# Nanobody contacts on the helices and loop of a YdcH family protein

The target was a YdcH family protein from Thiotrichales, possibly a single domain of it. The site covered two helical stretches and the loop between them, with hydrophobic side chains lying among charged ones.

Target sequence: MFGESHDLAIEFPEYKERIHDLKMHDRHFAKLYDEHSEVDAQLHRIEQGIEVHADEFVETLKLRRLHLKDEMYGLIKQAAA

Starting nanobody: QVQLVESGGGLVQPGGSLRLSCAASGFLSRVSILSWVRQAPGEGFEWVSSIFRDGVSVDGDSAKGRFTTSRDDAKNTLYLQMSNLQPEDTGVYYCATGAPLSRDDPSSSWGQGTQVTVSS

Co-folded model of the target and the binder:
Amino acid sequence: MFGESHDLAIEFPEYKERIHDLKMHDRHFAKLYDEHSEVDAQLHRIEQGIEVHADEFVETLKLRRLHLKDEMYGLIKQAAA
Amino acid sequence: QVQLVESGGGLVQPGGSLRLSCAASGFLSRVSILSWVRQAPGEGFEWVSSIFRDGVSVDGDSAKGRFTTSRDDAKNTLYLQMSNLQPEDTGVYYCATGAPLSRDDPSSSWGQGTQVTVSS
């Protein structure tokens, strides 16, 4: 059950160690990571056909997932500098 | 484990207003998606609205322009302000974690519901 993973470490393998470090030591990053996981899980259920939701709700979830990824990516780049 | 209890339902005339509350027994700030879901007699569940941790909300078609969803994580409470209520809004209103459309979903917590009746 691993088809569409949106895990940040999978998408940015060159930052895998930095991502792990931030998850363990930065409370703000950890909250963003957790929220991303919750949103992604909801989208996964919709994409599997388990739940049917209005298009606007689905699009909002996708935008939030993207926003969370972008914010975390910015934090990863700052920490790598 | 979040336990949820809805309140604020009642009988109201068409065009009236109600404010529903959903009290949580856990830290609501740990829950990123909260939703209001309703069920009219003899019907399935209808998604009403969802709200994210940052306060951004998304309304279902039945709620747009009439209902406002908010959360106060310091008070562990989710709110639904309803206005211009109509008879078709009658039903049991539930709060839930995530955005479930079935009580069979083990990943979501549901309250027991509060009855809203709109009748002249």
């Amino acid at each position: 059950m691993f088809g569409e993973s949106h895990d940040l470490a999978i998408e940015f393998p060159e930052y895998k160690e930095r991502i792990h470090d931030l998850k363990m030591h930065d409370r703000h990053f950890a909250k963003l990571y957790d929220e991303h996981s919750e949103v992604d899980a909801q989208l996964h259920r919709i994409e599997q056909g388990i739940e049917v939701h209005a298009d606007e709700f689905v699009e909002t979830l996708k935008l939030r997932r993207l926003h969370l990824k972008d914010e975390m990516y910015g934090l990863i780049k700052q920490a790598a500098a | 484990q979040v336990q949820l209890v809805e309140s604020g339902g009642g009988l109201v005339q068409p065009g009236g207003s109600l404010r529903l509350s959903c009290a949580a027994s856990g830290f609501l700030s740990r829950v990123s998606i909260l939703s209001w879901v309703r069920q009219a007699p003899g019907e399935g569940f209808e998604w009403v609205s969802s709200i994210f941790r940052d306060g951004v909300s998304v309304d279902g078609d039945s709620a747009k322009g009439r209902f406002t969803t908010s959360r106060d994580d310091a008070k562990n409470t989710l709110y639904l302000q309803m206005s211009n209520l109509q008879p078709e809004d009658t039903g049991v209103y539930y709060c839930a974690t995530g955005a479930p459309l079935s009580r069979d979903d083990p990943s979501s917590s549901w309250g027991q519901g509060t009855q809203v009746t709109v009748s002249s």

All structures and binding effects here were predicted, and none was measured. Numbering runs sequentially along each chain, without an antibody scheme. Each round altered the current lead, initially the starting nanobody, and was judged against it. Only variants that improved on the lead were carried forward.

## CDR2 and the target's helices

Round 1 combined F52D and D54Q, and computed binding went down. The binder's Phe52 had rested on target Thr60, Leu61 and Arg64, while its Asp54 formed a salt bridge with that arginine. The variant could not be placed reliably, perhaps because it gave up both the ring and the established charge pair.

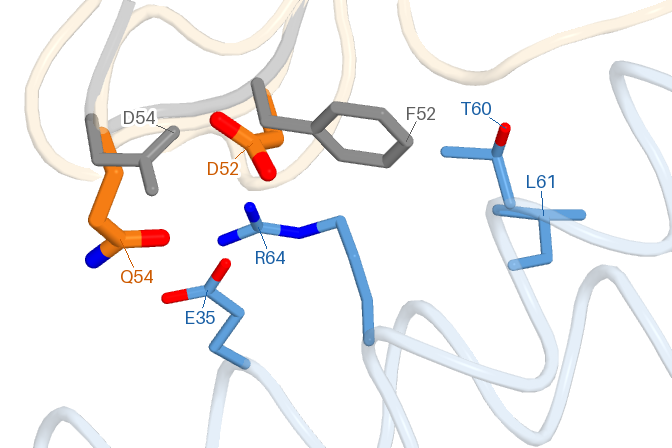
F52D and D54Q overlaid on the earlier pose near target Thr60, Leu61 and Arg64, with old side chains gray, new ones orange and target residues blue. Only one of the repeated predictions is pictured each time, with dashes for its possible hydrogen bonds; only those that persist from model to model count as bonds in the text.

With V31I and F52Y in round 2, computed binding went up, making this the current lead. The binder's Tyr52 still lay against target Arg64 and added hydrogen bonding to Thr60, including its backbone. In CDR1, Val31 had only grazed target Glu38, and Ile31 found no lasting contact. The tyrosine seemed the likelier contributor, though it was not tested alone.

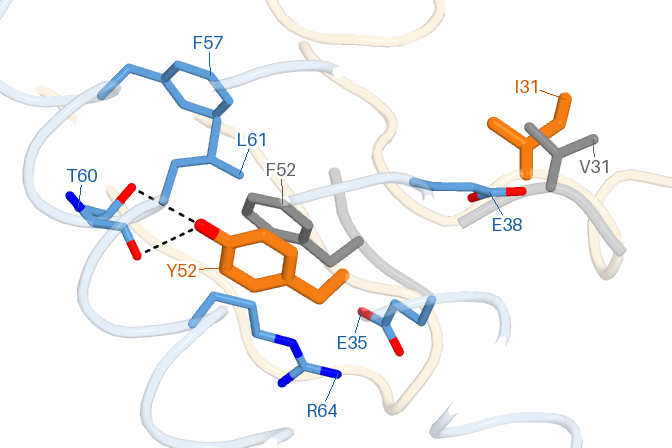
F52Y and V31I with target Glu38, Thr60, Leu61 and Arg64.

Round 3's V56F and D105E were expected to hurt badly. The binder's Val56 had just brushed target Arg64, and Asp105 in CDR3 had sat against the similarly charged target Glu51. No dependable complex emerged. The bulky ring may have crowded the interface, or the longer acid worsened repulsion.

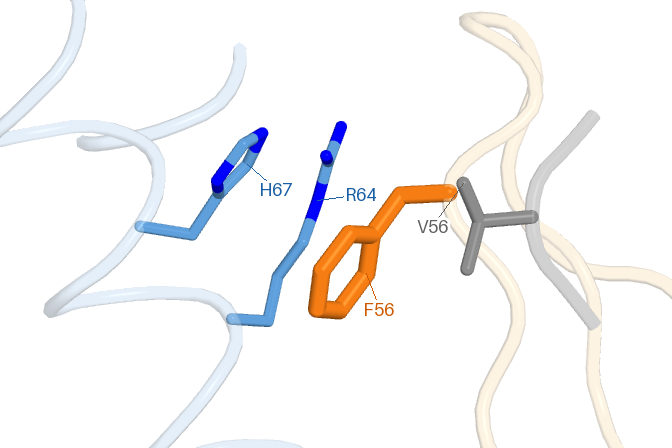
V56F beside target Arg64 and His67.

Computed binding fell steeply in round 4, with R53K and D54K. The binder's Arg53 had made only glancing contact with target Lys31 and Glu35, but Asp54 had paired with target Arg64. Reversing that charge plausibly turned attraction into repulsion, although the new pose was too uncertain to show it.

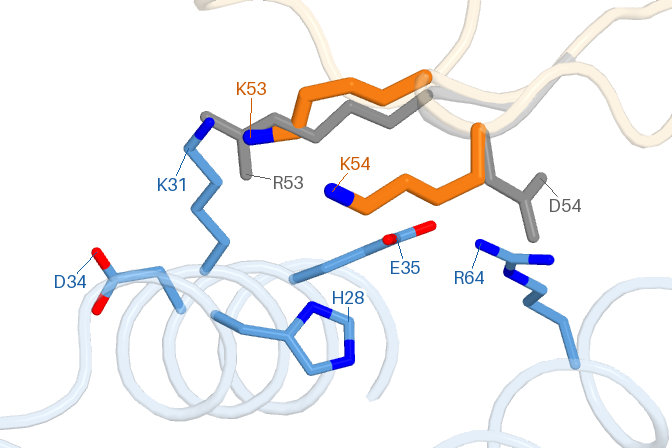
D54K and R53K overlaid on the earlier pose near target Lys31, Glu35 and Arg64.

## The acidic helix face and the patch around target Phe57

Round 5 introduced S32N and S50T, which raised computed binding and gave a new lead. Like the serine before it, the binder's Asn32 touched target Glu35 and hydrogen-bonded to Glu38, but it also packed against Glu38. Thr50 kept the contact with target Phe57 while carrying an extra methyl group. Either modest enlargement could have tightened the fit.

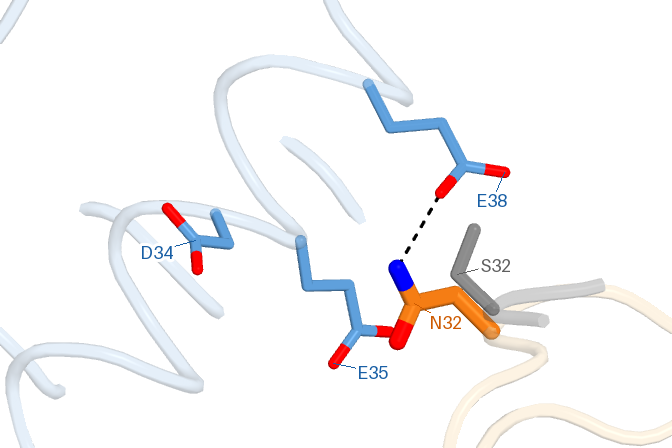
S32N facing target Asp34, Glu35 and Glu38.

R53F and L101I, in round 6, were expected to hurt considerably. The binder's Arg53, though near the positive target Lys31, had by now formed a salt bridge with Glu35. Phe53 could only pack there, against target Lys31, Leu32 and Glu35. In CDR3, Leu101 had touched target His53 and Ala54, whereas Ile101 met Glu51, Val52 and His53. The binder's framework Trp47 also lost its hold on target Ala54 and Glu56, so the new packing apparently came at a price.

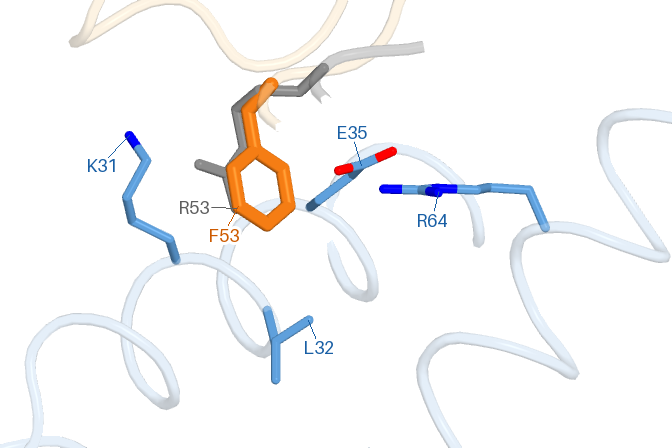
R53F among target Lys31, Leu32 and Glu35.

Round 7 paired T50A with Y52L, and computed binding dropped sharply, leaving no credible pose. The binder's Thr50 had covered target Phe57, and Tyr52 had engaged Thr60 and Arg64. The smaller replacements may have left this surface underfilled.

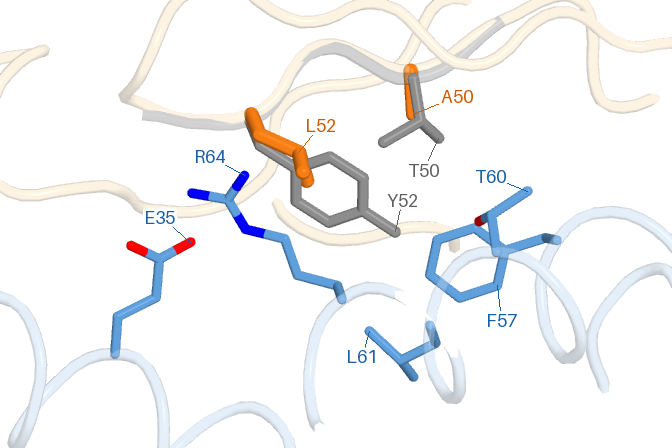
Y52L and T50A overlaid on the earlier pose near target Phe57, Thr60 and Arg64.

A large fall in computed binding also followed Y52Q and L101T in round 8. The binder lost its ring against target Arg64 and its leucine against His53 and Ala54, and its placement became uncertain. Glutamine can form hydrogen bonds, but it lacks the broad face of an aromatic ring.

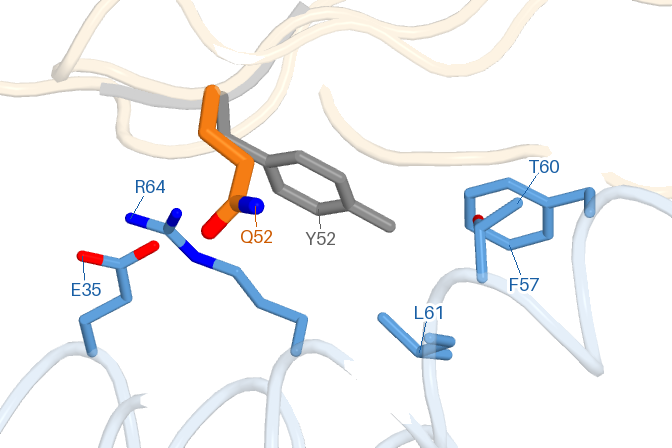
Y52Q near target Thr60, Leu61 and Arg64.

In round 9, T50S and V58A sent computed binding far down. These CDR2 positions still touched target Phe57 and Thr60, respectively, but the pose shifted and the binder's Asn32 let go of target Glu38. The trimmed side chains may have been helping to set the nanobody's angle.

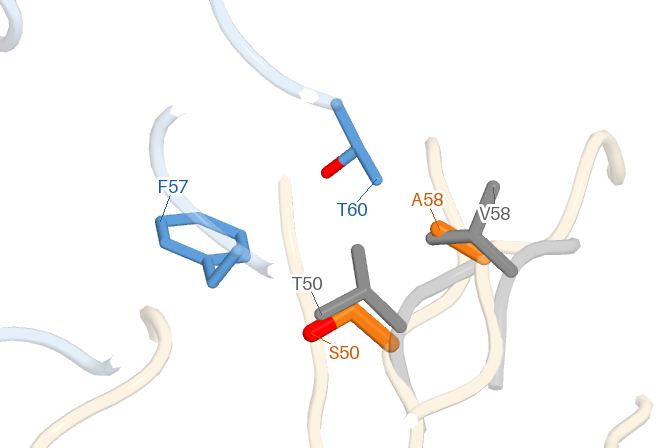
T50S and V58A against target Phe57 and Thr60.

## CDR1, CDR3 and the target's loop

Round 10 brought I33L and P100M, a pair expected to hurt greatly. The binder's Ile33 had leaned on target Phe57, while Pro100 scarcely reached His53. No trustworthy pose remained. Proline restricts the backbone, so its removal may have loosened CDR3.

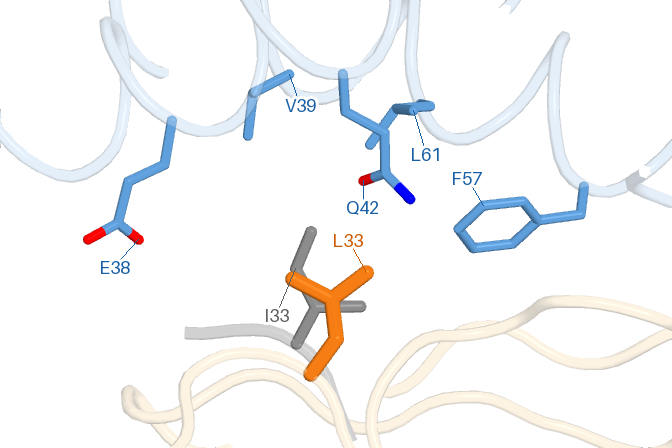
I33L near target Val39, Phe57 and Leu61.

For P100Y and D105S in round 11, computed binding went down heavily and the binding geometry was unresolved. Removing the binder's Asp105 should have eased repulsion from target Glu51. Any such benefit was outweighed, possibly because the loop needed its proline, though neither replacement was isolated.

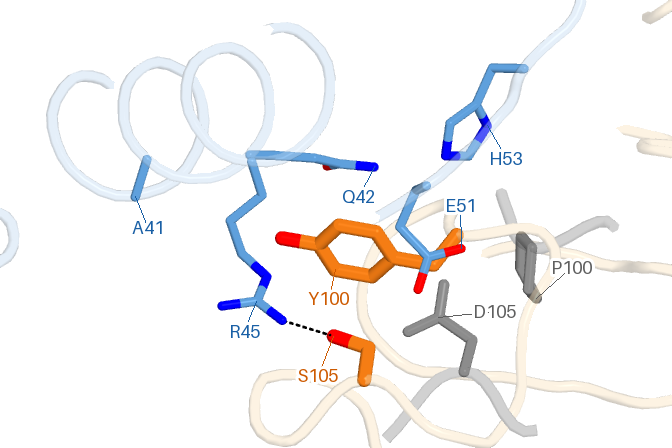
P100Y and D105S near target Arg45, Glu51 and His53.

Round 12 tried V56I and L101P, and computed binding plunged, with no reliable model of the complex. The binder's Val56 had been marginal to target Arg64, whereas Leu101 had packed against His53 and Ala54. A second consecutive proline could have distorted CDR3.

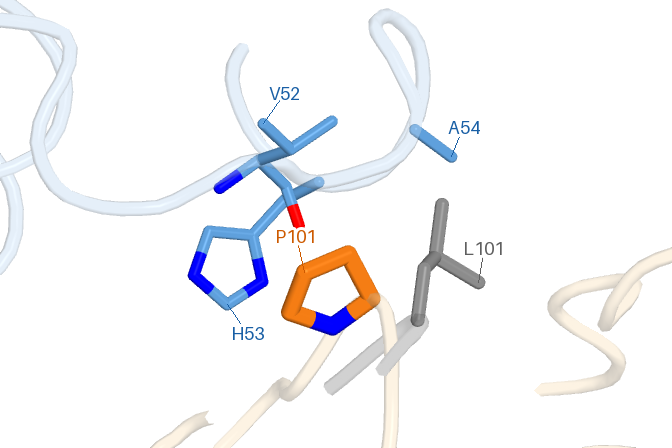
L101P overlaid on the earlier pose near target Val52, His53 and Ala54.

The round 13 replacements, I33Y and S107R, were expected to help, and the variant became the current lead. Where the binder's Ile33 had touched target Phe57, Tyr33 spread across Glu38, Val39 and Leu61 and hydrogen-bonded to Gln42. In CDR3, a hydrogen bond from Ser107 to target Glu51 gave way to a salt bridge from Arg107, which also packed against Arg45 despite their like charges. The binder's Asn32 gained a hydrogen bond to target Asp34, and its framework Lys64 paired with Glu56. Both longer side chains appeared to suit this mixed polar and greasy surface.

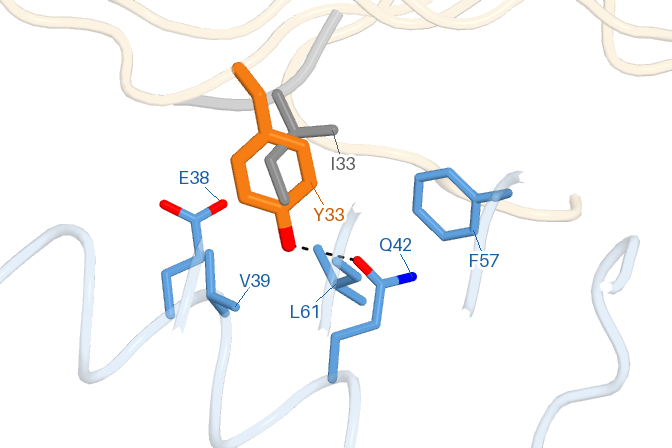
I33Y among target Glu38, Val39, Gln42 and Leu61.

## Side-chain size across the interface

Computed binding went far down with N32Y and T50M in round 14. The binder's Asn32 had hydrogen-bonded to target Asp34 and Glu38, and Thr50 had fitted against Phe57. The variant had no convincing pose, suggesting too little room at one or both positions.

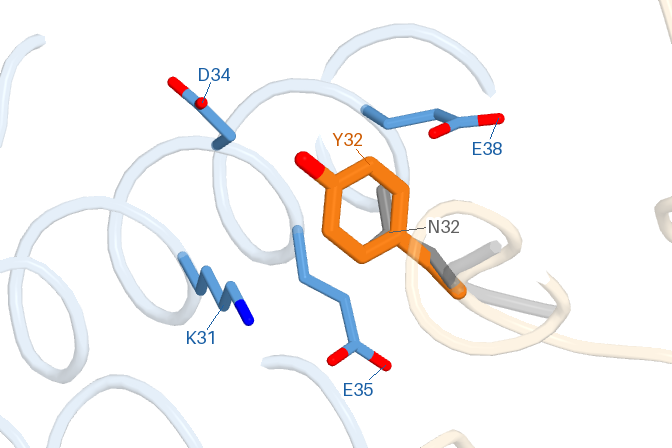
N32Y beside target Asp34, Glu35 and Glu38.

Round 15 combined Y52F, D59S, L101V and S108A, and computed binding rose, so this variant took over as lead. The binder's Phe52 kept the packing on target Thr60, Leu61 and Arg64 without the tyrosine's hydrogen bond. Val101 preserved leucine's contacts with target Glu51 and His53. Position 59 still only skimmed target Glu56, and position 108 stayed without a steady partner. The binder's Arg53 even lost its salt bridge to target Glu35. These contacts did not explain the gain, though removing an acid near Glu56 may have contributed.

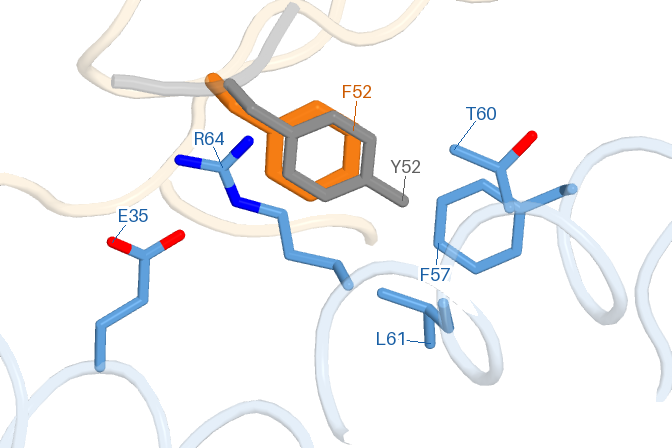
Y52F against target Thr60, Leu61 and Arg64.

Restoring the starting serines through N32S and R107S in round 16 was expected to hurt substantially. The binder's Ser32 kept a hydrogen bond to target Glu38 but lost Asp34 and Glu35. Ser107 offered target Glu51 a hydrogen bond in place of the salt bridge and no longer packed on Arg45. Together, the longer polar side chains seemed to matter.

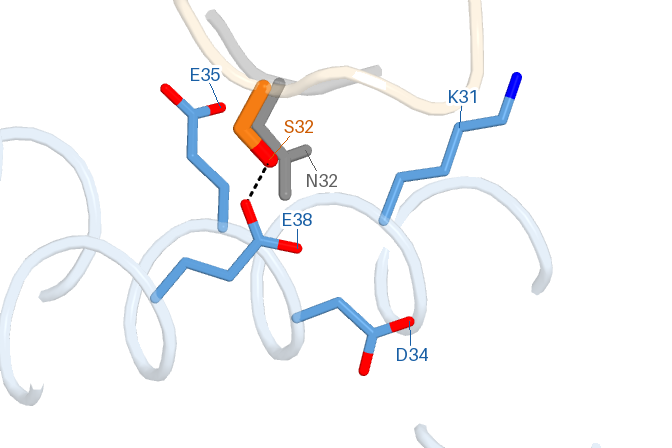
N32S facing target Asp34, Glu35 and Glu38.

In round 17, N32W, F52R, A99Y and D105P lowered computed binding severely, and no pose could be trusted. The binder's Ala99 had nestled against target Phe57, with its backbone hydrogen-bonded to Gln42, perhaps leaving no space for tyrosine. Tryptophan displaced the hydrogen-bonding Asn32, Arg52 put a positive charge where a ring had met target Arg64, and proline constrained CDR3. Any of these could have been responsible.

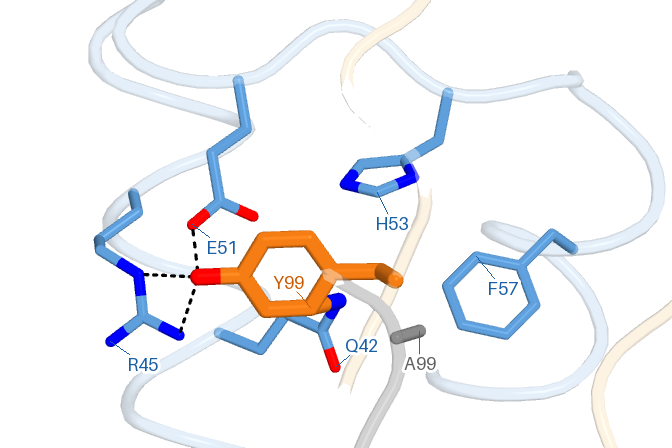
A99Y near target Gln42, His53 and Phe57.

## The assembled interface

The round 15 design was the best overall, with a confidently modelled interface and computed binding far above the start. It carried V31I, S32N, I33Y, S50T, D59S, L101V, S107R and S108A, with position 52 back at phenylalanine.

Final nanobody: QVQLVESGGGLVQPGGSLRLSCAASGFLSRINYLSWVRQAPGEGFEWVSTIFRDGVSVSGDSAKGRFTTSRDDAKNTLYLQMSNLQPEDTGVYYCATGAPVSRDDPRASWGQGTQVTVSS

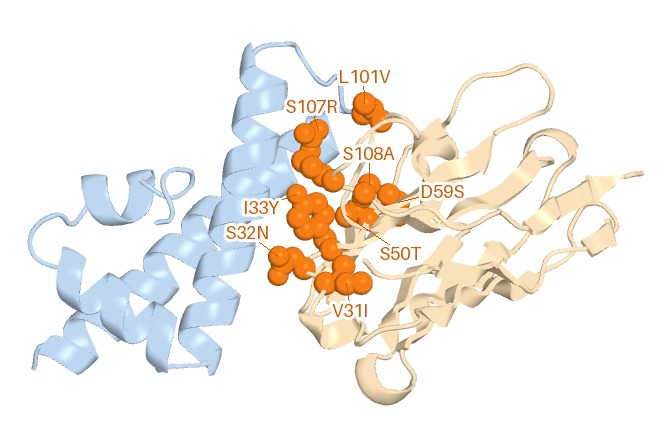
The final complex, with the target pale blue, the binder pale orange and side chains that differ from the start as orange spheres.

Because replacements always came in groups, the preferences at single positions remained inferences. On the target's first helical stretch, the predictions favored a compact hydrogen-bonding asparagine at binder position 32 for Asp34 and Glu38, and tyrosine at 33 for Val39 and Gln42. Around target Phe57, they favored binder Trp47, Thr50 and a small Ala99. Along the rest of that helix, they favored an aromatic ring at binder 52 and valine at 58, with Asp54 opposite target Arg64 and Lys64 opposite target Glu56. At the target's loop, they favored binder Pro100, valine or leucine at 101, and Arg107 reaching Glu51.

The predictions weighed against variants with bulky residues at binder positions 32, 50, 56 or 99, a non-aromatic residue at 52, no acid at 54, side chains trimmed at 50 and 58, or prolines added to or removed from CDR3.